The target is an aldolase from Acetobacteraceae, possibly just one domain of it: MPTTLQDREQAFEAKFAHDEEVRFLTRARRDKLFAHWAATELRLSEADTNALVKAVIAIPDGPGHEQALLRHVGDRLRGRSAGSEASLAAALGRCMEQAKLLEATADRSGTA

The starting binder is a nanobody, numbered sequentially rather than by an antibody scheme: EVQLVESGGGLVQAGGSLRLSCVASGIDLEINYIAWYRQPPGNERDWVATIFSERLFYADSVKGRFTVSRDNAKNTLYLQMNSLEPEDTATYYCWDDWNKIWGQGTLVTVSS

Predicted structure:
């Protein structure tokens, strides 16, 4: 089937919308992993871990999201070496890399 | 032991409506990424919709016709399908991204 300009624009728009969903969910995976990392550092019970995850997931989307995330978790780890700004940033970075590896969703399994 | 169980599939005429259920066991639907997929006969699984926290995402082919909702008391995810077309014929599956598990599927057949 020959490609028209309209066909290319529609394909680009569909891919962009799906890519936005994947990017959002990758960042959400990062945040959940970060909460689990903090829970491990704090030696939280399963119930307290779930409460921390729920609190982290409730942090509003938008420009201040990452700052609020780091503040929330940093306040919990105050006074510990894991709670330093450098340690928090490093942990969040590792969680992002892990979230990208877990990006084996429908894009890879269903829609190629 | 985690599990997803779909139900509510059946035969419906074009233009009709159907509501699917996905009951989760061992999975907290408030904190997990859950998606609906469908597999048309003889084809690959296609992404349909995703829910995470309060965010909803839909494939372009179903926007405005399908709605996802969650009942936390019943730990159940729903897919409301309206204005059904024969091309919506497929086996519909739940997917839990965190545990990497599928449900068994429920067949939807839309007749013209």
């Amino acid at each position: 089937m020959p490609t028209t300009l309209q066909d290319r624009e529609q394909a680009f728009e569909a891919k962009f919308a799906h890519d936005e969903e994947v990017r959002f969910l990758t960042r959400a995976r990062r945040d959940k992993l970060f909460a689990h990392w903090a829970a491990t550092e704090l030696r939280l019970s399963e119930a307290d871990t779930n409460a921390l995850v729920k609190a982290v997931i409730a942090i509003p989307d938008g420009p201040g999201h990452e700052q609020a995330l780091l503040r929330h978790v940093g306040d919990r780890l105050r006074g510990r070496s894991a709670g330093s700004e450098a340690s928090l940033a490093a942990a969040l970075g590792r969680c992002m890399e892990q979230a990208k590896l877990l990006e084996a969703t429908a894009d890879r399994s269903g829609t190629a | 032991e985690v599990q997803l169980v779909e139900s509510g599939g059946g035969l419906v005429q074009a233009g009709g409506s159907l509501r699917l259920s996905c009951v989760a066991s061992g999975i907290d639907l408030e904190i997990n990424y859950i998606a609906w997929y469908r597999q048309p006969p003889g084809n690959e699984r296609d992404w349909v919709a995703t829910i995470f926290s309060e965010r909803l995402f839909y494939a372009d082919s179903v926007k405005g016709r399908f709605t996802v909702s969650r009942d936390n008391a019943k730990n159940t995810l729903y897919l409301q399908m309206n204005s059904l077309e024969p091309e919506d014929t497929a086996t519909y599956y739940c997917w839990d991204d965190w545990n990497k598990i599928w449900g068994q599927g429920t067949l939807v057949t839309v007749s013209s």

The site is mostly helical. One stretch of the target presents Glu21, Phe24, Leu25, Ala28, Arg29, Lys32, Leu33 and His36. Another supplies Val53, Lys54 and Ile57, with Asp61 in the loop that follows. The nanobody meets this mix of greasy and charged side chains with all three CDR loops and some framework.

Every structure and binding effect described here is inferred by computation, and none has been measured. Each mutant carries one or two edits to the nanobody and is compared with the incumbent, the best design so far.

The first mutant combines Ile31Asp in CDR1 with Asp97Tyr in CDR3, and is predicted to impair binding severely. In the incumbent, Ile31 rests against the target's Val53, Lys54 and Ile57 and makes a backbone hydrogen bond to its Lys32, while Asp97 forms a salt bridge with the target's Arg29. The mutant has no reliable pose, so its contacts are unknown. Putting a charge on a greasy patch could be costly, as could removing Arg29's charged partner, and the pair does not tell us which matters more.

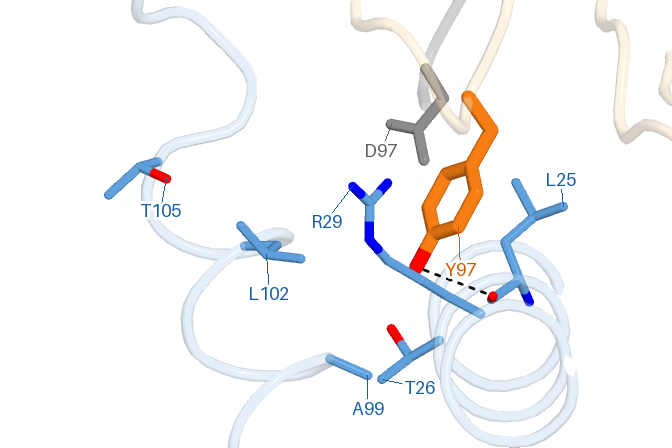
Asp97Tyr near the target's Leu25, Arg29 and Leu102, with the old side chain in gray, the new one in orange and target residues in blue. Only one of the repeated predictions is pictured each time, with dashes for its possible hydrogen bonds; the description keeps to bonds found in a majority of the models.

Asp28Glu, in CDR1, is predicted to be harmless. Aspartate and glutamate both form a salt bridge with the target's Lys54, whose flexible side chain can probably accommodate either length. A new contact between framework Arg45 and the target's Gly110 brings no apparent benefit, and the incumbent stays.

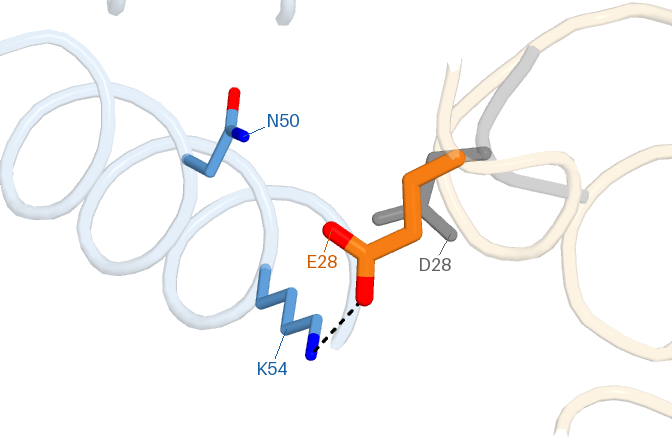
Asp28Glu beside the target's Asn50 and Lys54.

In CDR2, Arg55Lys is likewise predicted to leave binding about where it was. Arginine lies against the target's Phe24 and forms a salt bridge with its Asp61. Lysine, another long chain with a positive tip, does both jobs too. The binder's Tyr33 and Tyr37 gain hydrogen bonds to the target's Arg108, but with no net advantage, the edit is not kept.

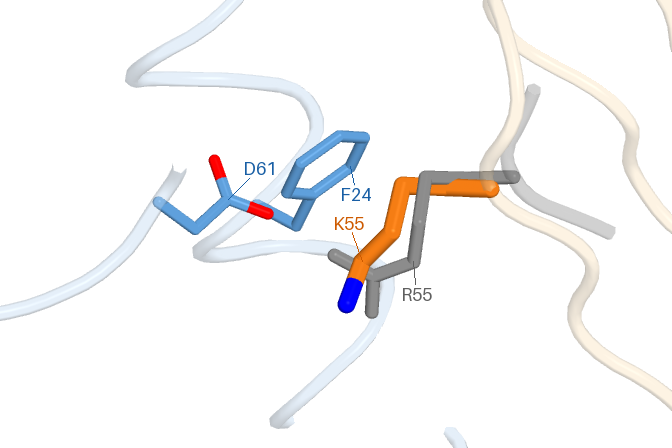
Arg55Lys with the target's Phe24 and Asp61.

Pairing Ile31Thr with the CDR3 edit Lys100Gly is predicted to be harmful. No trustworthy pose emerges. Threonine is branched like isoleucine but smaller and more polar, so it may cover the target's Val53 and Ile57 less well. Lys100 only grazes the target's Leu102 in the incumbent, which makes position 31 the more obvious suspect, though a glycine could also loosen CDR3.

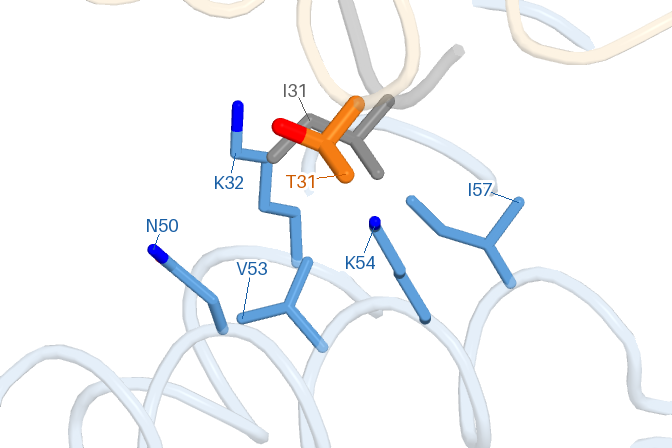
Ile31Thr among the target's Lys32, Val53, Lys54 and Ile57.

Leu29Ile, in CDR1, is predicted to make no real difference. Neither side chain keeps a steady contact with the target, and the two have the same size and similar chemistry. Elsewhere, the binder's Arg45 picks up a backbone-to-backbone hydrogen bond with the target's Arg108, to no evident effect. The starting design remains the incumbent.

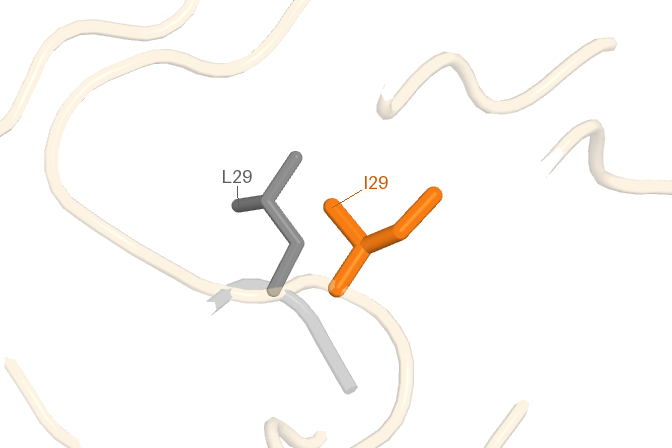
Leu29Ile, with no target residue near enough to draw.

Next come Tyr33Met in CDR1 and Ser53Phe in CDR2, which together are predicted to improve binding. Tyr33 touches the target's Leu25 and hydrogen-bonds to its Glu21; methionine gives up that bond and lies along Leu25 and Arg29. Ser53 hardly reaches the target's Ile57, whereas phenylalanine settles against both Ile57 and Ala58. Nearby, the binder's Phe57 gains contact with Leu25, while its Trp47 and Thr50 lose their contacts with Glu21.

The mutant seems to trade polar bonds for broader hydrophobic coverage. That can pay, because exposed polar groups already bond well with water, while greasy surfaces benefit from being buried. Neither edit can take the credit alone, and both enter the new incumbent.

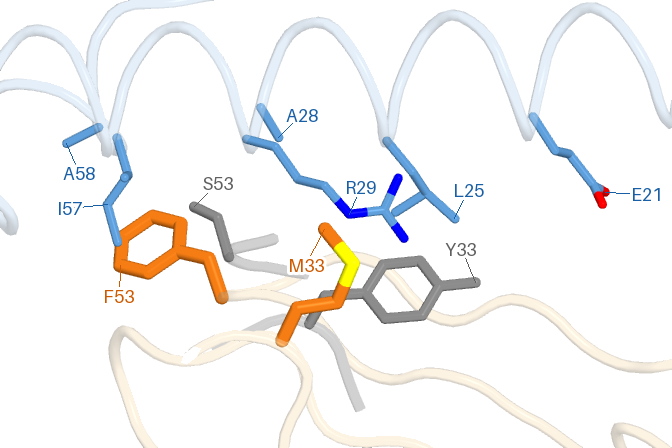
Tyr33Met and Ser53Phe with the target's Glu21, Leu25, Arg29, Ile57 and Ala58.

For Phe57Met in CDR2 plus Asp97Glu, the prediction is a large loss of binding. Both edits look conservative, yet the complex can no longer be modelled with confidence. The incumbent's Phe57 spreads its ring across the target's Glu21, Phe24 and Leu25, a flat surface that methionine may not reproduce. Glutamate keeps the charge of Asp97 but could place it poorly for the target's Arg29. Either change might be responsible.

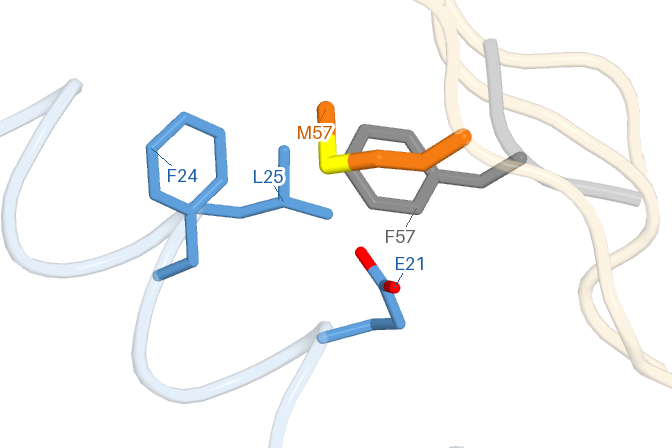
Phe57Met against the target's Glu21, Phe24 and Leu25.

Ile31Trp, on its own, is predicted to be helpful. Tryptophan keeps isoleucine's contacts with the target's Lys54 and Ile57, but not the contact with Val53 or the backbone hydrogen bond to Lys32. A salt bridge between the binder's Glu30 and Lys54 also disappears. These losses do not explain a gain, although the broad indole ring may cover Ile57 and the carbon chain of Lys54 more fully. Trp31 joins the incumbent.

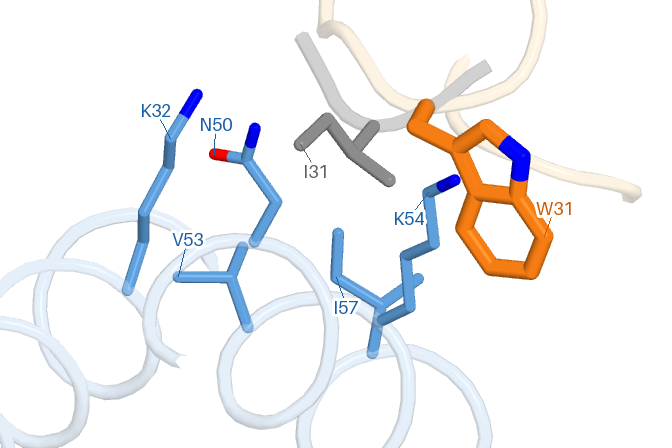
Ile31Trp among the target's Lys32, Val53, Lys54 and Ile57.

The CDR2 edits Phe52Ala and Phe53Gly are predicted to be very harmful. In the incumbent, Phe52 spans the target's Phe24, Ala28 and Ile57, linking the two helical stretches, and Phe53 also leans on Ile57. The mutant yields no dependable pose. Removing both rings presumably strips much of the hydrophobic centre from the interface.

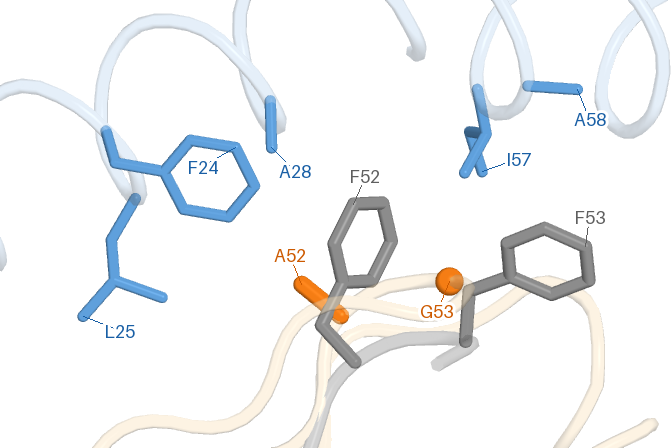
Phe52Ala and Phe53Gly facing the target's Phe24, Leu25, Ala28, Ile57 and Ala58.

With Arg55Gly, binding is predicted to be greatly impaired, and the binder's placement becomes uncertain. Glycine has no side chain to cover the target's Phe24 or reach its Asp61, as arginine does, and it makes the loop more flexible. Since this edit comes alone and lysine was tolerated earlier, the likely lesson is that position 55 needs a side chain able to engage those neighbours.

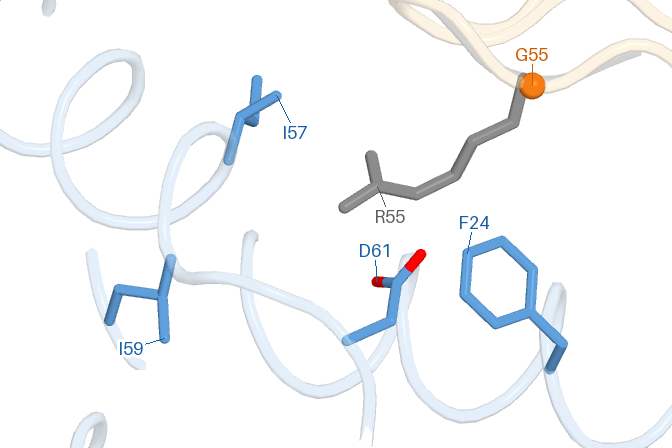
Arg55Gly, laid onto the earlier design's pose, with the target's Phe24, Ile57 and Asp61.

Asn32Leu in CDR1 with Tyr58Phe in CDR2 is predicted to impair binding sharply. Asn32 hydrogen-bonds to the target's Lys32, which leucine's side chain cannot do, and Leu32 finds no lasting contact instead. Tyr58 only brushes the target's Glu21, and Phe58 makes no steady contact.

The changes spread: the binder's Trp31 loses the target's Ile57, Asp97 stops nestling against Arg29, and Trp98 leaves the target's Leu33 while gaining Ala28 and Arg29. The missing hydrogen bond is a plausible cause, though it is not tested separately. Extra hydrophobicity appears to be of little use where it displaces a working polar group.

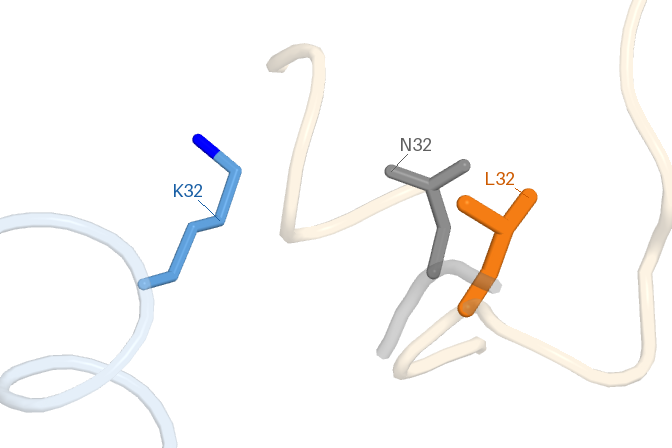
Asn32Leu next to the target's Lys32.

Combining Phe52Leu and Phe57Asn is predicted to be harmful. Leu52 holds on to the target's Ile57 but loses Phe24 and Ala28, while Asn57 keeps Phe24 but loses Glu21 and Leu25. The whole pose shifts. The binder's Met33 moves onto Phe24, and its Tyr37 and Trp47 engage Glu21, but the Asn32 hydrogen bond goes, as do Met33's contact with Arg29 and Thr50's with Leu25. The smaller side chains seem unable to hold the binder where the rings did.

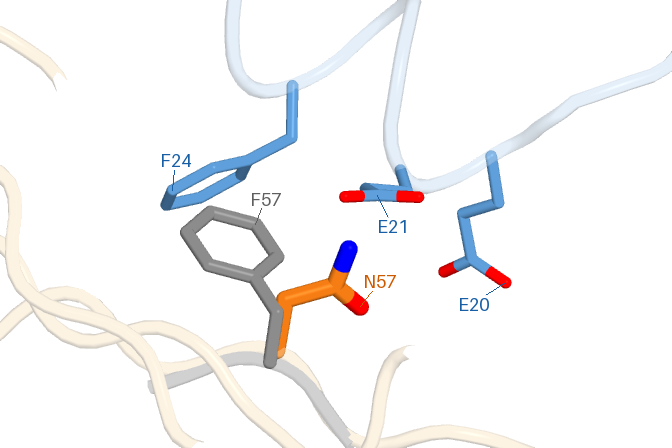
Phe57Asn near the target's Glu20, Glu21 and Phe24, with the old binder laid onto the new pose.

A mutant carrying Asn32His and Arg55Ser is predicted to suffer a major loss of binding. It has no convincing pose. Serine is probably too short to replace arginine against the target's Phe24 and Asp61, in keeping with the glycine result. Histidine can form hydrogen bonds, but its ring may not fit where asparagine meets the target's Lys32.

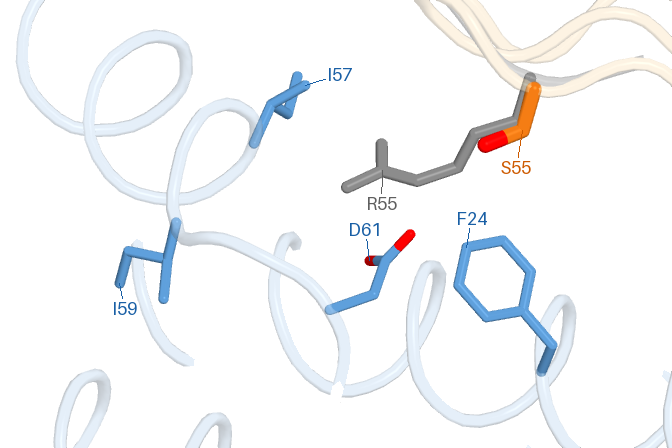
Arg55Ser, laid onto the earlier design's pose, with the target's Phe24, Ile57 and Asp61.

Thr50Pro and Tyr58His, both in CDR2, are together predicted to be severely harmful. Thr50 sits against the target's Leu25, and Tyr58 has only its glancing contact with Glu21. Again the pose is too uncertain to read. Proline restricts the backbone and removes an amide hydrogen, so it may distort the strand leading into Phe52 and Phe53, though a contribution from His58 cannot be excluded.

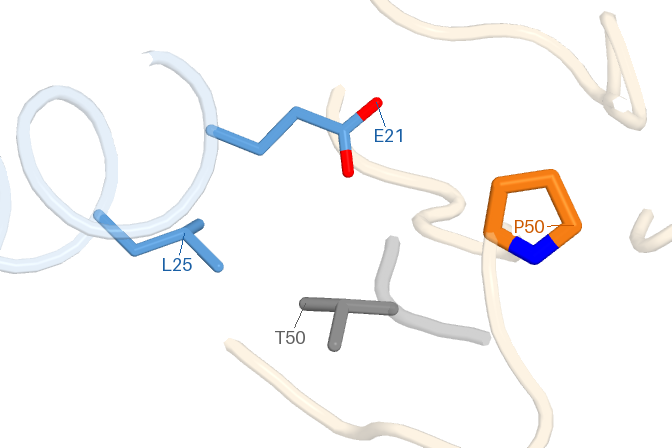
Thr50Pro, laid onto the earlier design's pose, with the target's Glu21 and Leu25.

Arg55His with Tyr58Ile is predicted to improve binding. Histidine stays against the target's Phe24 and replaces arginine's salt bridge to Asp61 with a hydrogen bond. Ile58 has no steady target contact, where tyrosine had very little. A compact ring may serve both neighbours while giving up less freedom of movement than arginine, or isoleucine may favor the local strand conformation. The contacts do not settle it, and both edits are carried forward.

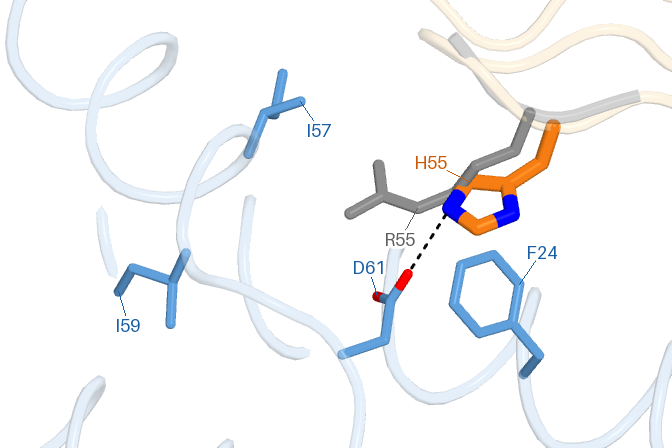
Arg55His with the target's Phe24, Ile57 and Asp61.

Asn32Gln together with the reversion His55Arg is predicted to impair binding. Glutamine keeps the hydrogen bond to the target's Lys32, arginine restores the salt bridge to Asp61 while still touching Phe24, and the binder's Trp47 regains the target's Glu21. Nothing in those contacts accounts for the decline. It could reflect a preference for histidine at 55, for the shorter amide at 32, or both. The incumbent stays.

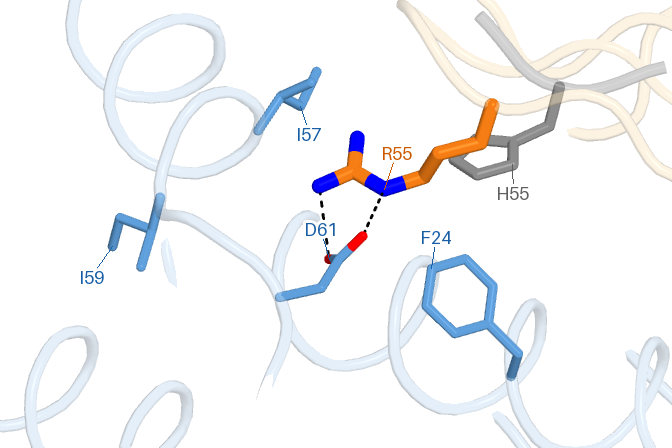
His55Arg with the target's Phe24, Ile57 and Asp61.

The best design overall carries Ile31Trp, Tyr33Met, Ser53Phe, Arg55His and Tyr58Ile. It has a confidently modelled interface and is predicted to bind far better than the start: EVQLVESGGGLVQAGGSLRLSCVASGIDLEWNMIAWYRQPPGNERDWVATIFFEHLFIADSVKGRFTVSRDNAKNTLYLQMNSLEPEDTATYYCWDDWNKIWGQGTLVTVSS

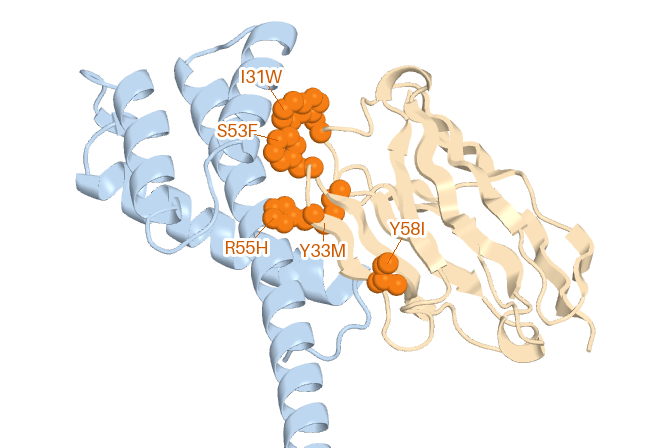
The final complex, with the target in pale blue, the binder in pale orange and side chains that differ from the start as orange spheres.

For this target, the predictions favor broad hydrophobic coverage of Phe24, Leu25, Ala28 and Ile57. On the binder, that means phenylalanines at 52, 53 and 57, methionine at 33 and tryptophan at 31, with Thr50 alongside. Of the retained edits, only Trp31 shows its predicted benefit in isolation. The binder's Trp98, never edited, covers the target's Lys32, Leu33 and His36.

Around that core, the predictions favor well-fitted polar partners: Asn32 for the target's Lys32, Asp97 for its Arg29, and a residue at 55 that both touches Phe24 and bonds to Asp61. Histidine fills that role in the best design, accompanied by Ile58, and arginine and lysine are also workable. Conservative swaps at binder positions 28 and 29 appear neutral.

The predictions argue against shrinking the CDR2 rings, putting a tiny residue at 55, a small polar one at 31 or proline at 50, and replacing Asn32 or Asp97. Apart from glycine at 55, those warnings come from paired edits, so each is a caution rather than an established rule.